# Substitutions in a helical minibinder against thioredoxin

An isoleucine on a strand of bacterial thioredoxin offers a binder both a hydrophobic side chain to lean against and a backbone available for hydrogen bonds. Around it lies the site we are exploring, which our 63-residue minibinder meets with two helices. Nothing here is measured: the structures and the effects on binding all come from a predictive model.

The target's sequence: MNQVKPLEITDDEFSSLVLGAQGIAVVDFWAPWCGPCLTMAPVLEAFALENAGRVRVFKLDVDQNPKTAEKYDIQSIPTLVFFKDGVLAEIHVGTLSAESLRQRLAALTED

The starting binder: NKEEEKEKLFRRLQKIVRKIIKKILKKFFKKNGIDEKSEEAKELKQIVLLSFLKAIKKAIFSN

Modelled complex:
């Protein structure tokens, strides 16, 4: 299923949508009060649109979804977690630029 | 800048550890007759990778 923009997901949806799916996924752990998270949102939106069909982009609000945030030990936000074929590939603490996102997608594609 | 250096170290260590763990688990699956594409193998890869990457994150970013 082609996502053209980030999809907000919950603790209950995480296993099926992220861990149970094939391909490359990135999950943005964020919260509405987090300034850097809000600054990165349009970068993620553009990344999702540019790479529709190559990557699935998700957002998970850590205040509303504490189980997944605890599972991945999210200690600061934003944190971006990358998966390939439902298996954890990389954890990135902090923001990422559009170029850095493209580099990670390219690396995971070649993996 | 100290935060950028921590980020670069974390990324580098994750690449190294991911490669090592994938090699070790591939040998383990082969030795034990486990299909590396099975749900059991996938779950074990996830548990092991998450445990190691969380530990590395704590080591780099906590005081």
């Amino acid at each position: 299923m082609n996502q053209v923009k980030p999809l907000e997901i919950t603790d209950d949806e995480f296993s099926s949508l992220v861990l149970g799916a094939q391909g490359i996924a990135v999950v943005d752990f964020w919260a509405p009060w987090c300034g850097p998270c809000l600054t990165m949102a349009p970068v993620l939106e553009a990344f999702a649109l540019e790479n529709a069909g190559r990557v699935r982009v998700f957002k998970l609000d850590v205040d509303q979804n504490p189980k997944t945030a605890e599972k991945y030990d999210i200690q600061s936000i934003p944190t971006l977690v990358f998966f390939k074929d439902g298996v954890l590939a990389e954890i990135h603490v902090g923001t990422l630029s559009a170029e850095s996102l493209r580099q990670r997608l390219a690396a995971l594609t070649e993996d | 800048n100290k935060e950028e250096e921590k980020e670069k170290l974390f990324r580098r260590l994750q690449k190294i550890v991911r490669k090592i763990i994938k090699k070790i688990l591939k040998k383990f699956f082969k030795k034990n007759g486990i299909d590396e594409k099975s749900e059991e193998a996938k779950e074990l890869k996830q548990i092991v990778l998450l445990s190691f990457l969380k530990a590395i994150k704590k080591a780099i970013f906590s005081n």

We compare each candidate with the reference, the best design so far, beginning with this one.

## K42S

Lys42, on the binder's second helix, hydrogen-bonds to the backbone of the target's Leu19 and Asp85 and lies against Gly86 and Val87. Suppose we shorten it to serine.

The candidate is far less likely to bind, by the model, so lysine stays. Serine only grazes Val87, and is presumably too short to reach the backbone groups.

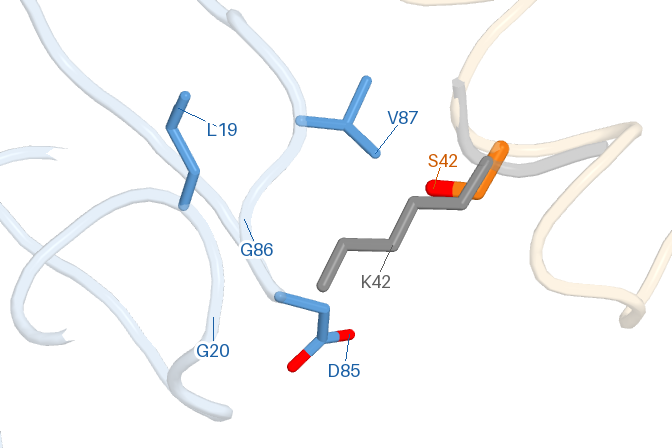
K42S near the target's Leu19, Asp85, Gly86 and Val87, with the old side chain gray, the new one orange and target residues blue. Dashes in these pictures mark polar contacts in a single prediction; the description keeps to bonds found in a majority of the models.

## K58R

Farther along that helix, Lys58 just brushes the target's Asp73. Here it becomes arginine.

Predicted binding is about the same, and the reference stands. Both Arg58 and the binder's Lys57 now form salt bridges with Asp73. Such pairs may gain little when water already solvates their charges well.

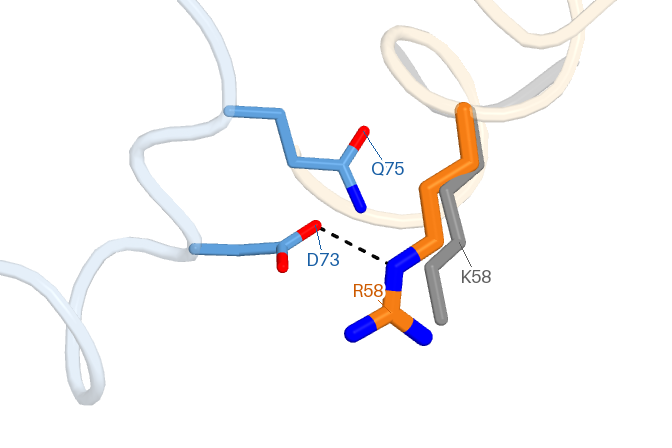
K58R beside the target's Asp73 and Gln75.

## Q46N

The binder's Gln46 hydrogen-bonds to the target's Tyr72 and to the backbone of Leu88, against which it also rests. Asparagine keeps the amide on a side chain one carbon shorter.

This substitution is expected to enhance affinity greatly, and the candidate becomes the reference. Asn46 gives up Tyr72 and bonds to the backbone of Gly86 and Leu88. Meanwhile the binder's Lys45 settles against Val87, and its Lys57 pairs with Asp73. The shorter amide probably fits this stretch of backbone better.

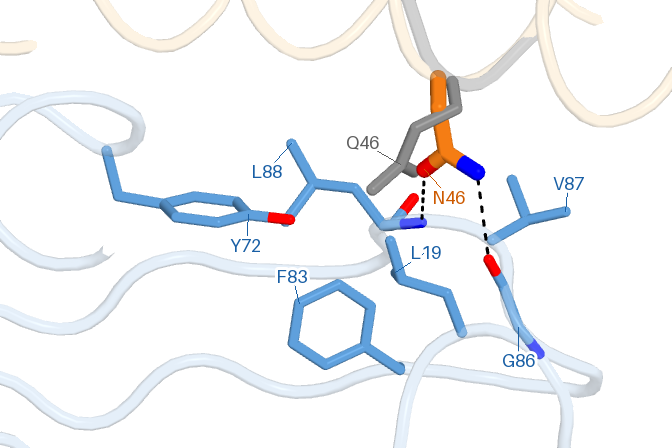
Q46N among the target's Tyr72, Gly86, Val87 and Leu88.

## Q14N and L49I

On the first helix, Gln14 lies against the target's Glu90 and Ile91 and hydrogen-bonds to the Ile91 backbone. It becomes asparagine, while the binder's Leu49, which skims Val87 and Leu88, becomes isoleucine.

Together they are predicted to impair binding severely, and neither is kept. Ile49 meets Leu88, but Asn14 loses the backbone bond, the binder shifts, and its Phe10 leaves Ile91. Lost reach at position 14 is a plausible cause, though we cannot separate the substitutions.

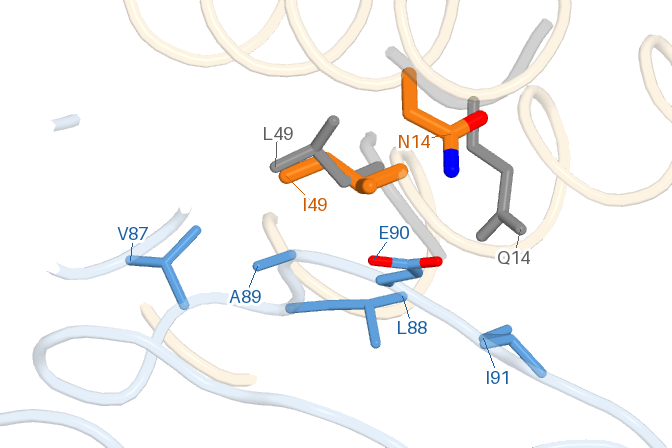
Q14N and L49I along the target's Val87 to Ile91.

## K15R and L53F

The binder's Lys15, which has no lasting target contact, becomes arginine. Its Leu53, which rests on the target's Leu88, becomes phenylalanine.

By the model, this candidate is more likely to bind, so both substitutions enter the reference. Arg15 still finds no steady partner, whereas Phe53 spreads across Leu88, Ala89 and Ile91, and the binder's Leu49 closes on Leu88. Broader hydrophobic coverage may explain the gain, but neither substitution is tested alone.

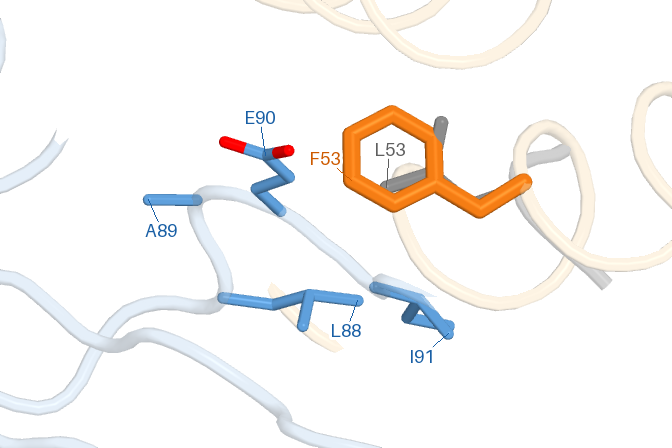
L53F against the target's Leu88, Ala89 and Ile91.

## F10V and K22R

In the first helix, Phe10 sits against the target's Ile91, and Lys22 forms a salt bridge with its Asp111. They become valine and arginine, respectively.

The pair is expected to reduce affinity sharply, and we leave it behind. Val10 has no steady contact, Arg22 hardly reaches Asp111, and the binder's Glu7 and Gln14 lose packing along the strand. From this candidate alone, either substitution could be responsible.

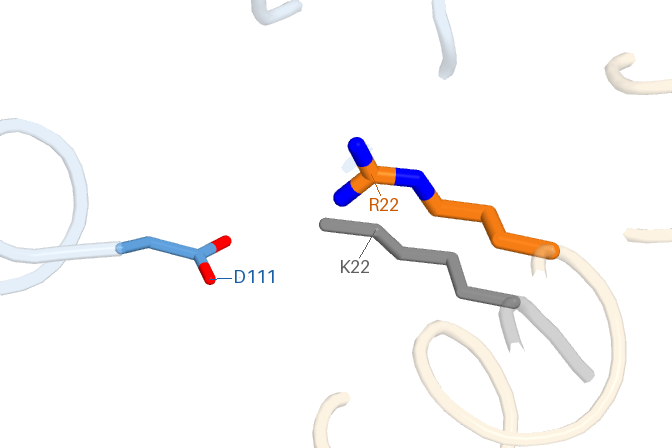
K22R near the target's Asp111.

## K22A

Now the binder's Lys22 alone changes, trading the charge that pairs with the target's Asp111 for alanine's methyl group.

Expected affinity scarcely moves, and the reference is unchanged. Ala22 makes no lasting contact, so that salt bridge appears dispensable.

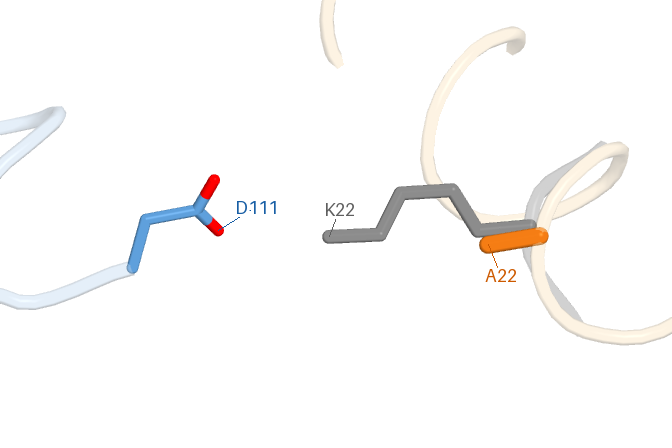
K22A near the target's Asp111.

## F10V

What happens if we replace only the binder's Phe10, the ring against the target's Ile91, with valine?

The model makes binding much less likely, and phenylalanine stays. Val10 falls out of contact, the binder's Gln14 loses its bond to the Ile91 backbone, and its Glu7 leaves His92. New hydrogen bonds from the binder's Arg18 to the target backbone do not compensate. The ring probably seats the first helix, and its loss could account for the earlier result with K22R.

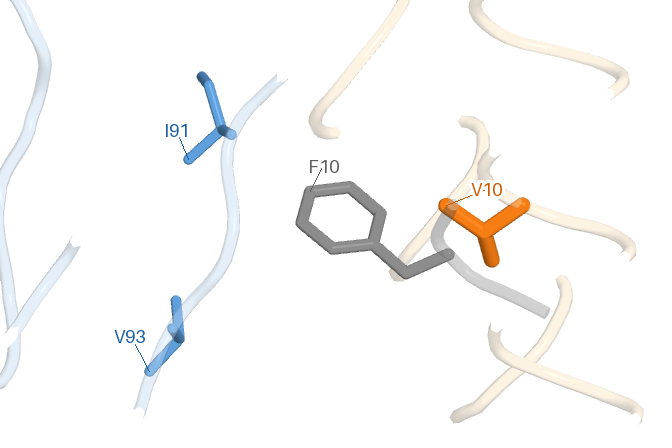
F10V beside the target's Ile91 and Val93.

## R11Q

The binder's Arg11 touches the target's Glu90 and Arg104, forming a salt bridge with the former while sitting near the latter's like charge. Glutamine makes the position neutral.

The candidate is about as likely to bind, by the model, and is not adopted. Gln11 hydrogen-bonds to Arg104. Perhaps losing an attraction and a repulsion together roughly evens out.

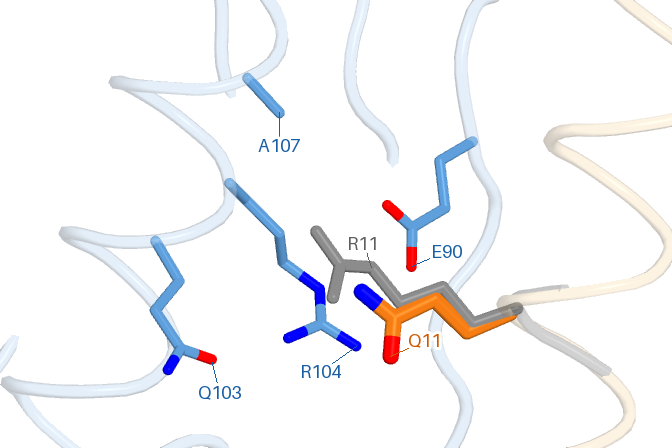
R11Q near the target's Glu90 and Arg104.

## F10I

We return to the binder's Phe10, resting on the target's Ile91, and put in isoleucine.

This is predicted to impair binding, so the reference holds. Ile10 makes no steady contact, although the binder's Phe53 picks up Glu90. The loss is smaller than with valine, but both results suggest that a hydrophobic side chain here also needs reach.

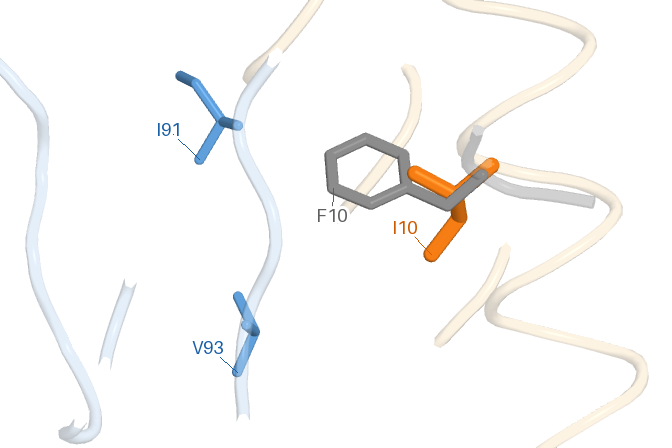
F10I beside the target's Ile91 and Val93.

## R18K and L50F

The binder's Arg18, touching the target's Ala89 and paired with Asp111, becomes lysine. Its Leu50, nestled against Lys71, Tyr72 and Leu88, becomes phenylalanine.

A large reduction in affinity is expected, and neither substitution goes forward. Lys18 keeps arginine's partners. Phe50 leaves Lys71 and extends to the target's Ile74, Val81 and Ile91, while the binder's Gln14 loses packing on Ile91 and its Lys22 parts from Asp111. The bulkier ring may be disturbing how the helices sit.

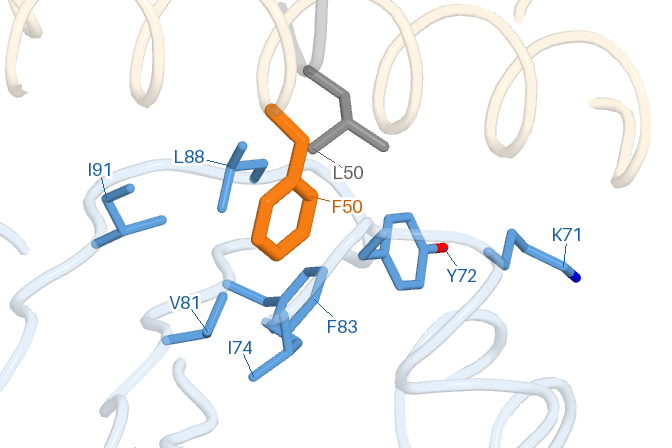
L50F among the target's Tyr72, Ile74, Val81, Leu88 and Ile91.

## F53V

The binder's Phe53 spans the target's Leu88, Ala89 and Ile91. This candidate shrinks it to valine.

Binding is predicted to stay much the same, and we keep phenylalanine. Val53 lets go of Ala89 but still touches Leu88 and Ile91. So a ring seems unnecessary. Contact with Ile91, which the original leucine lacks, may matter more.

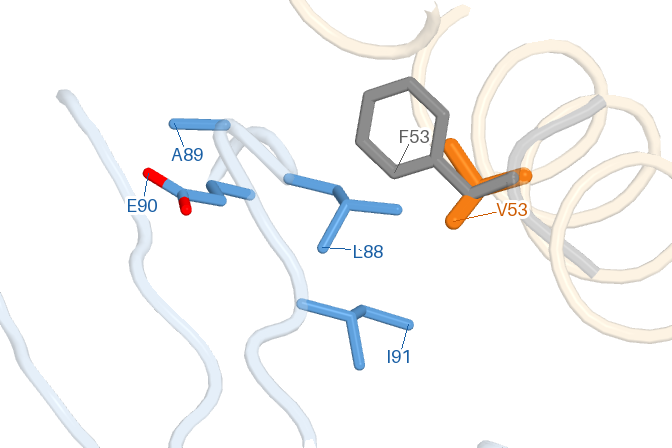
F53V against the target's Leu88, Ala89 and Ile91.

## L50F

Here phenylalanine replaces the binder's Leu50, neighbor to the target's Lys71, Tyr72 and Leu88, with no other substitution.

By the model, the candidate is less likely to bind, and leucine remains. The ring again reaches Ile74, Val81 and Ile91, and the binder's Gln14 and Lys22 again lose contacts. Extra packing here seems to cost fit elsewhere. The steeper loss with R18K suggests that Arg18 contributes too, though its own contacts do not show why.

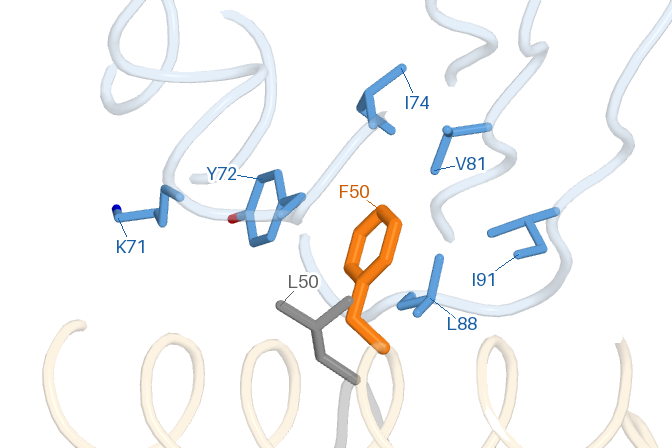
L50F with the target's Lys71, Tyr72, Ile74, Val81, Leu88 and Ile91.

## E7L and F53Y

The binder's Glu7, lying against the target's His92, becomes leucine. Its Phe53, over Leu88, Ala89 and Ile91, becomes tyrosine.

The pair leaves expected affinity essentially unchanged and is not carried forward. Leu7 moves to the target's Val93, while Tyr53 keeps the ring's contacts and adds a hydrogen bond to the Ala89 backbone. That bond may merely replace one with water, or the substitutions may offset each other.

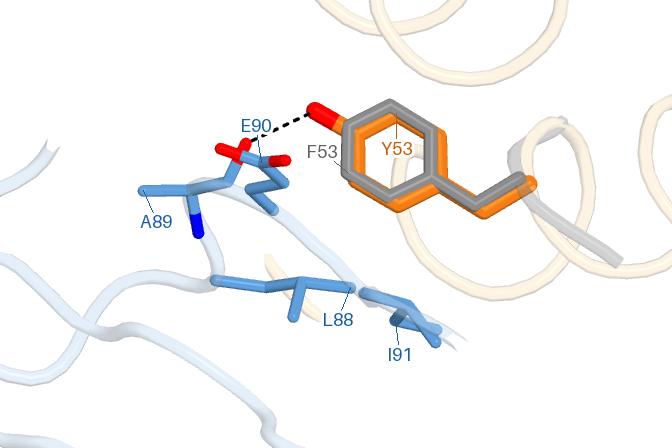
F53Y over the target's Leu88, Ala89 and Ile91.

## R11S

The binder's Arg11, between the target's Glu90 and Arg104, is now cut back to serine.

We see no appreciable change in predicted binding, and the reference stays. Ser11 hydrogen-bonds to Glu90, and the binder's Lys57 touches Val93. As with glutamine, the position seems to manage without arginine's length or charge.

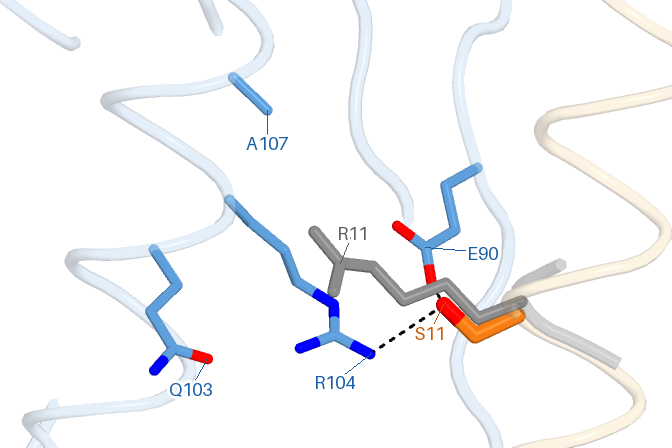
R11S near the target's Glu90 and Arg104.

## K54Y

On the second helix, Lys54 hydrogen-bonds to the backbone of the target's Lys71 and runs alongside Tyr72 and Asp73. Tyrosine takes its place.

The substitution is expected to reduce affinity, so we retain lysine. Tyr54 bonds to the backbone of Tyr72 and Asp73 and reaches Ile91, while the binder's Phe10 and Gln14 lose their packing there. The new ring may be crowding the first helix off that isoleucine.

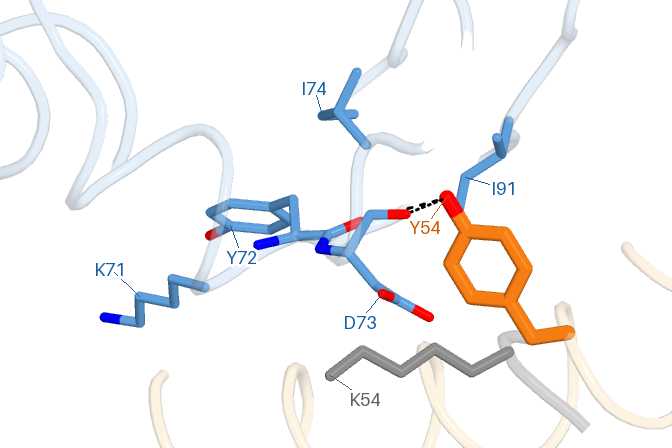
K54Y among the target's Lys71, Tyr72, Asp73 and Ile91.

## K45R

The binder's Lys45 rests on the target's Val87. Arginine keeps the positive charge but has a broader, flatter tip.

The model predicts impaired binding, and the substitution is dropped. Arg45 still touches Val87. The binder's Lys22 loses its salt bridge with Asp111, but K22A loses that without evident cost, so the contacts leave this result unexplained.

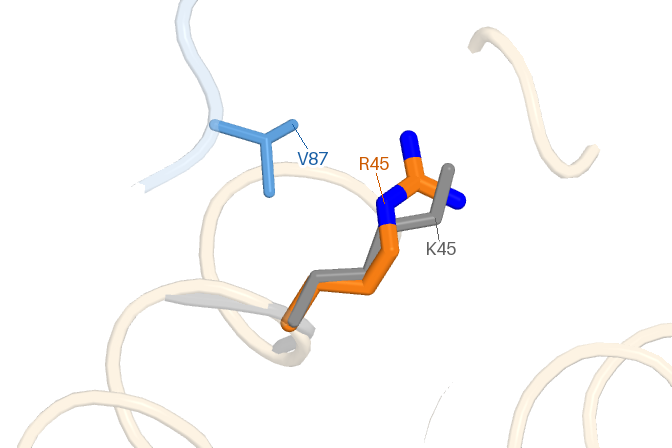
K45R beside the target's Val87.

## Q46N, K15R and L53F together

The best design carries Q46N, K15R and L53F. By the model, it is far more likely to bind than the starting binder, and its interface is predicted with confidence.

Its sequence: NKEEEKEKLFRRLQRIVRKIIKKILKKFFKKNGIDEKSEEAKELKNIVLLSFFKAIKKAIFSN

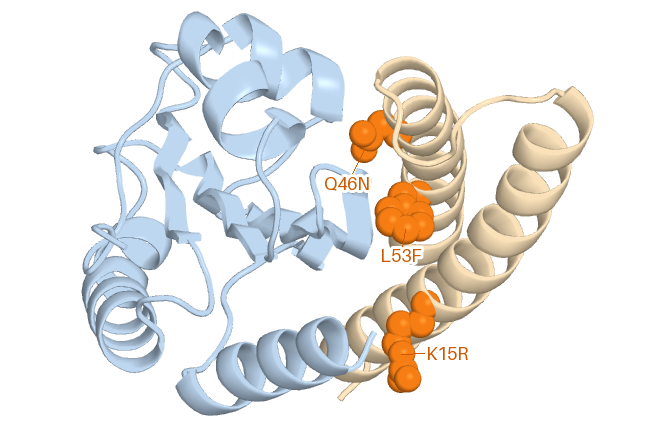
The whole complex, with the target pale blue, the binder pale orange and the side chains from K15R, Q46N and L53F as orange spheres.

So what does this target want? The predictions favor a binder that covers the target's Leu88 and Ile91 and hydrogen-bonds to the nearby backbone. On the first helix, that means phenylalanine at position 10 and probably glutamine at 14, with arginine the safer choice at 18. On the second, they favor a long lysine at 42, a short asparagine at 46, leucine at 50, and lysines at 45 and 54. Position 53 accepts phenylalanine, valine and apparently tyrosine, all of which reach Ile91.

Salt bridges from binder positions 11, 22 and 58 make little predicted difference. What the predictions advise against is losing reach at 10 or 42, arginine at 45, and aromatic rings at 50 or 54, which seem to gain contact with the target's Ile91 at the first helix's expense.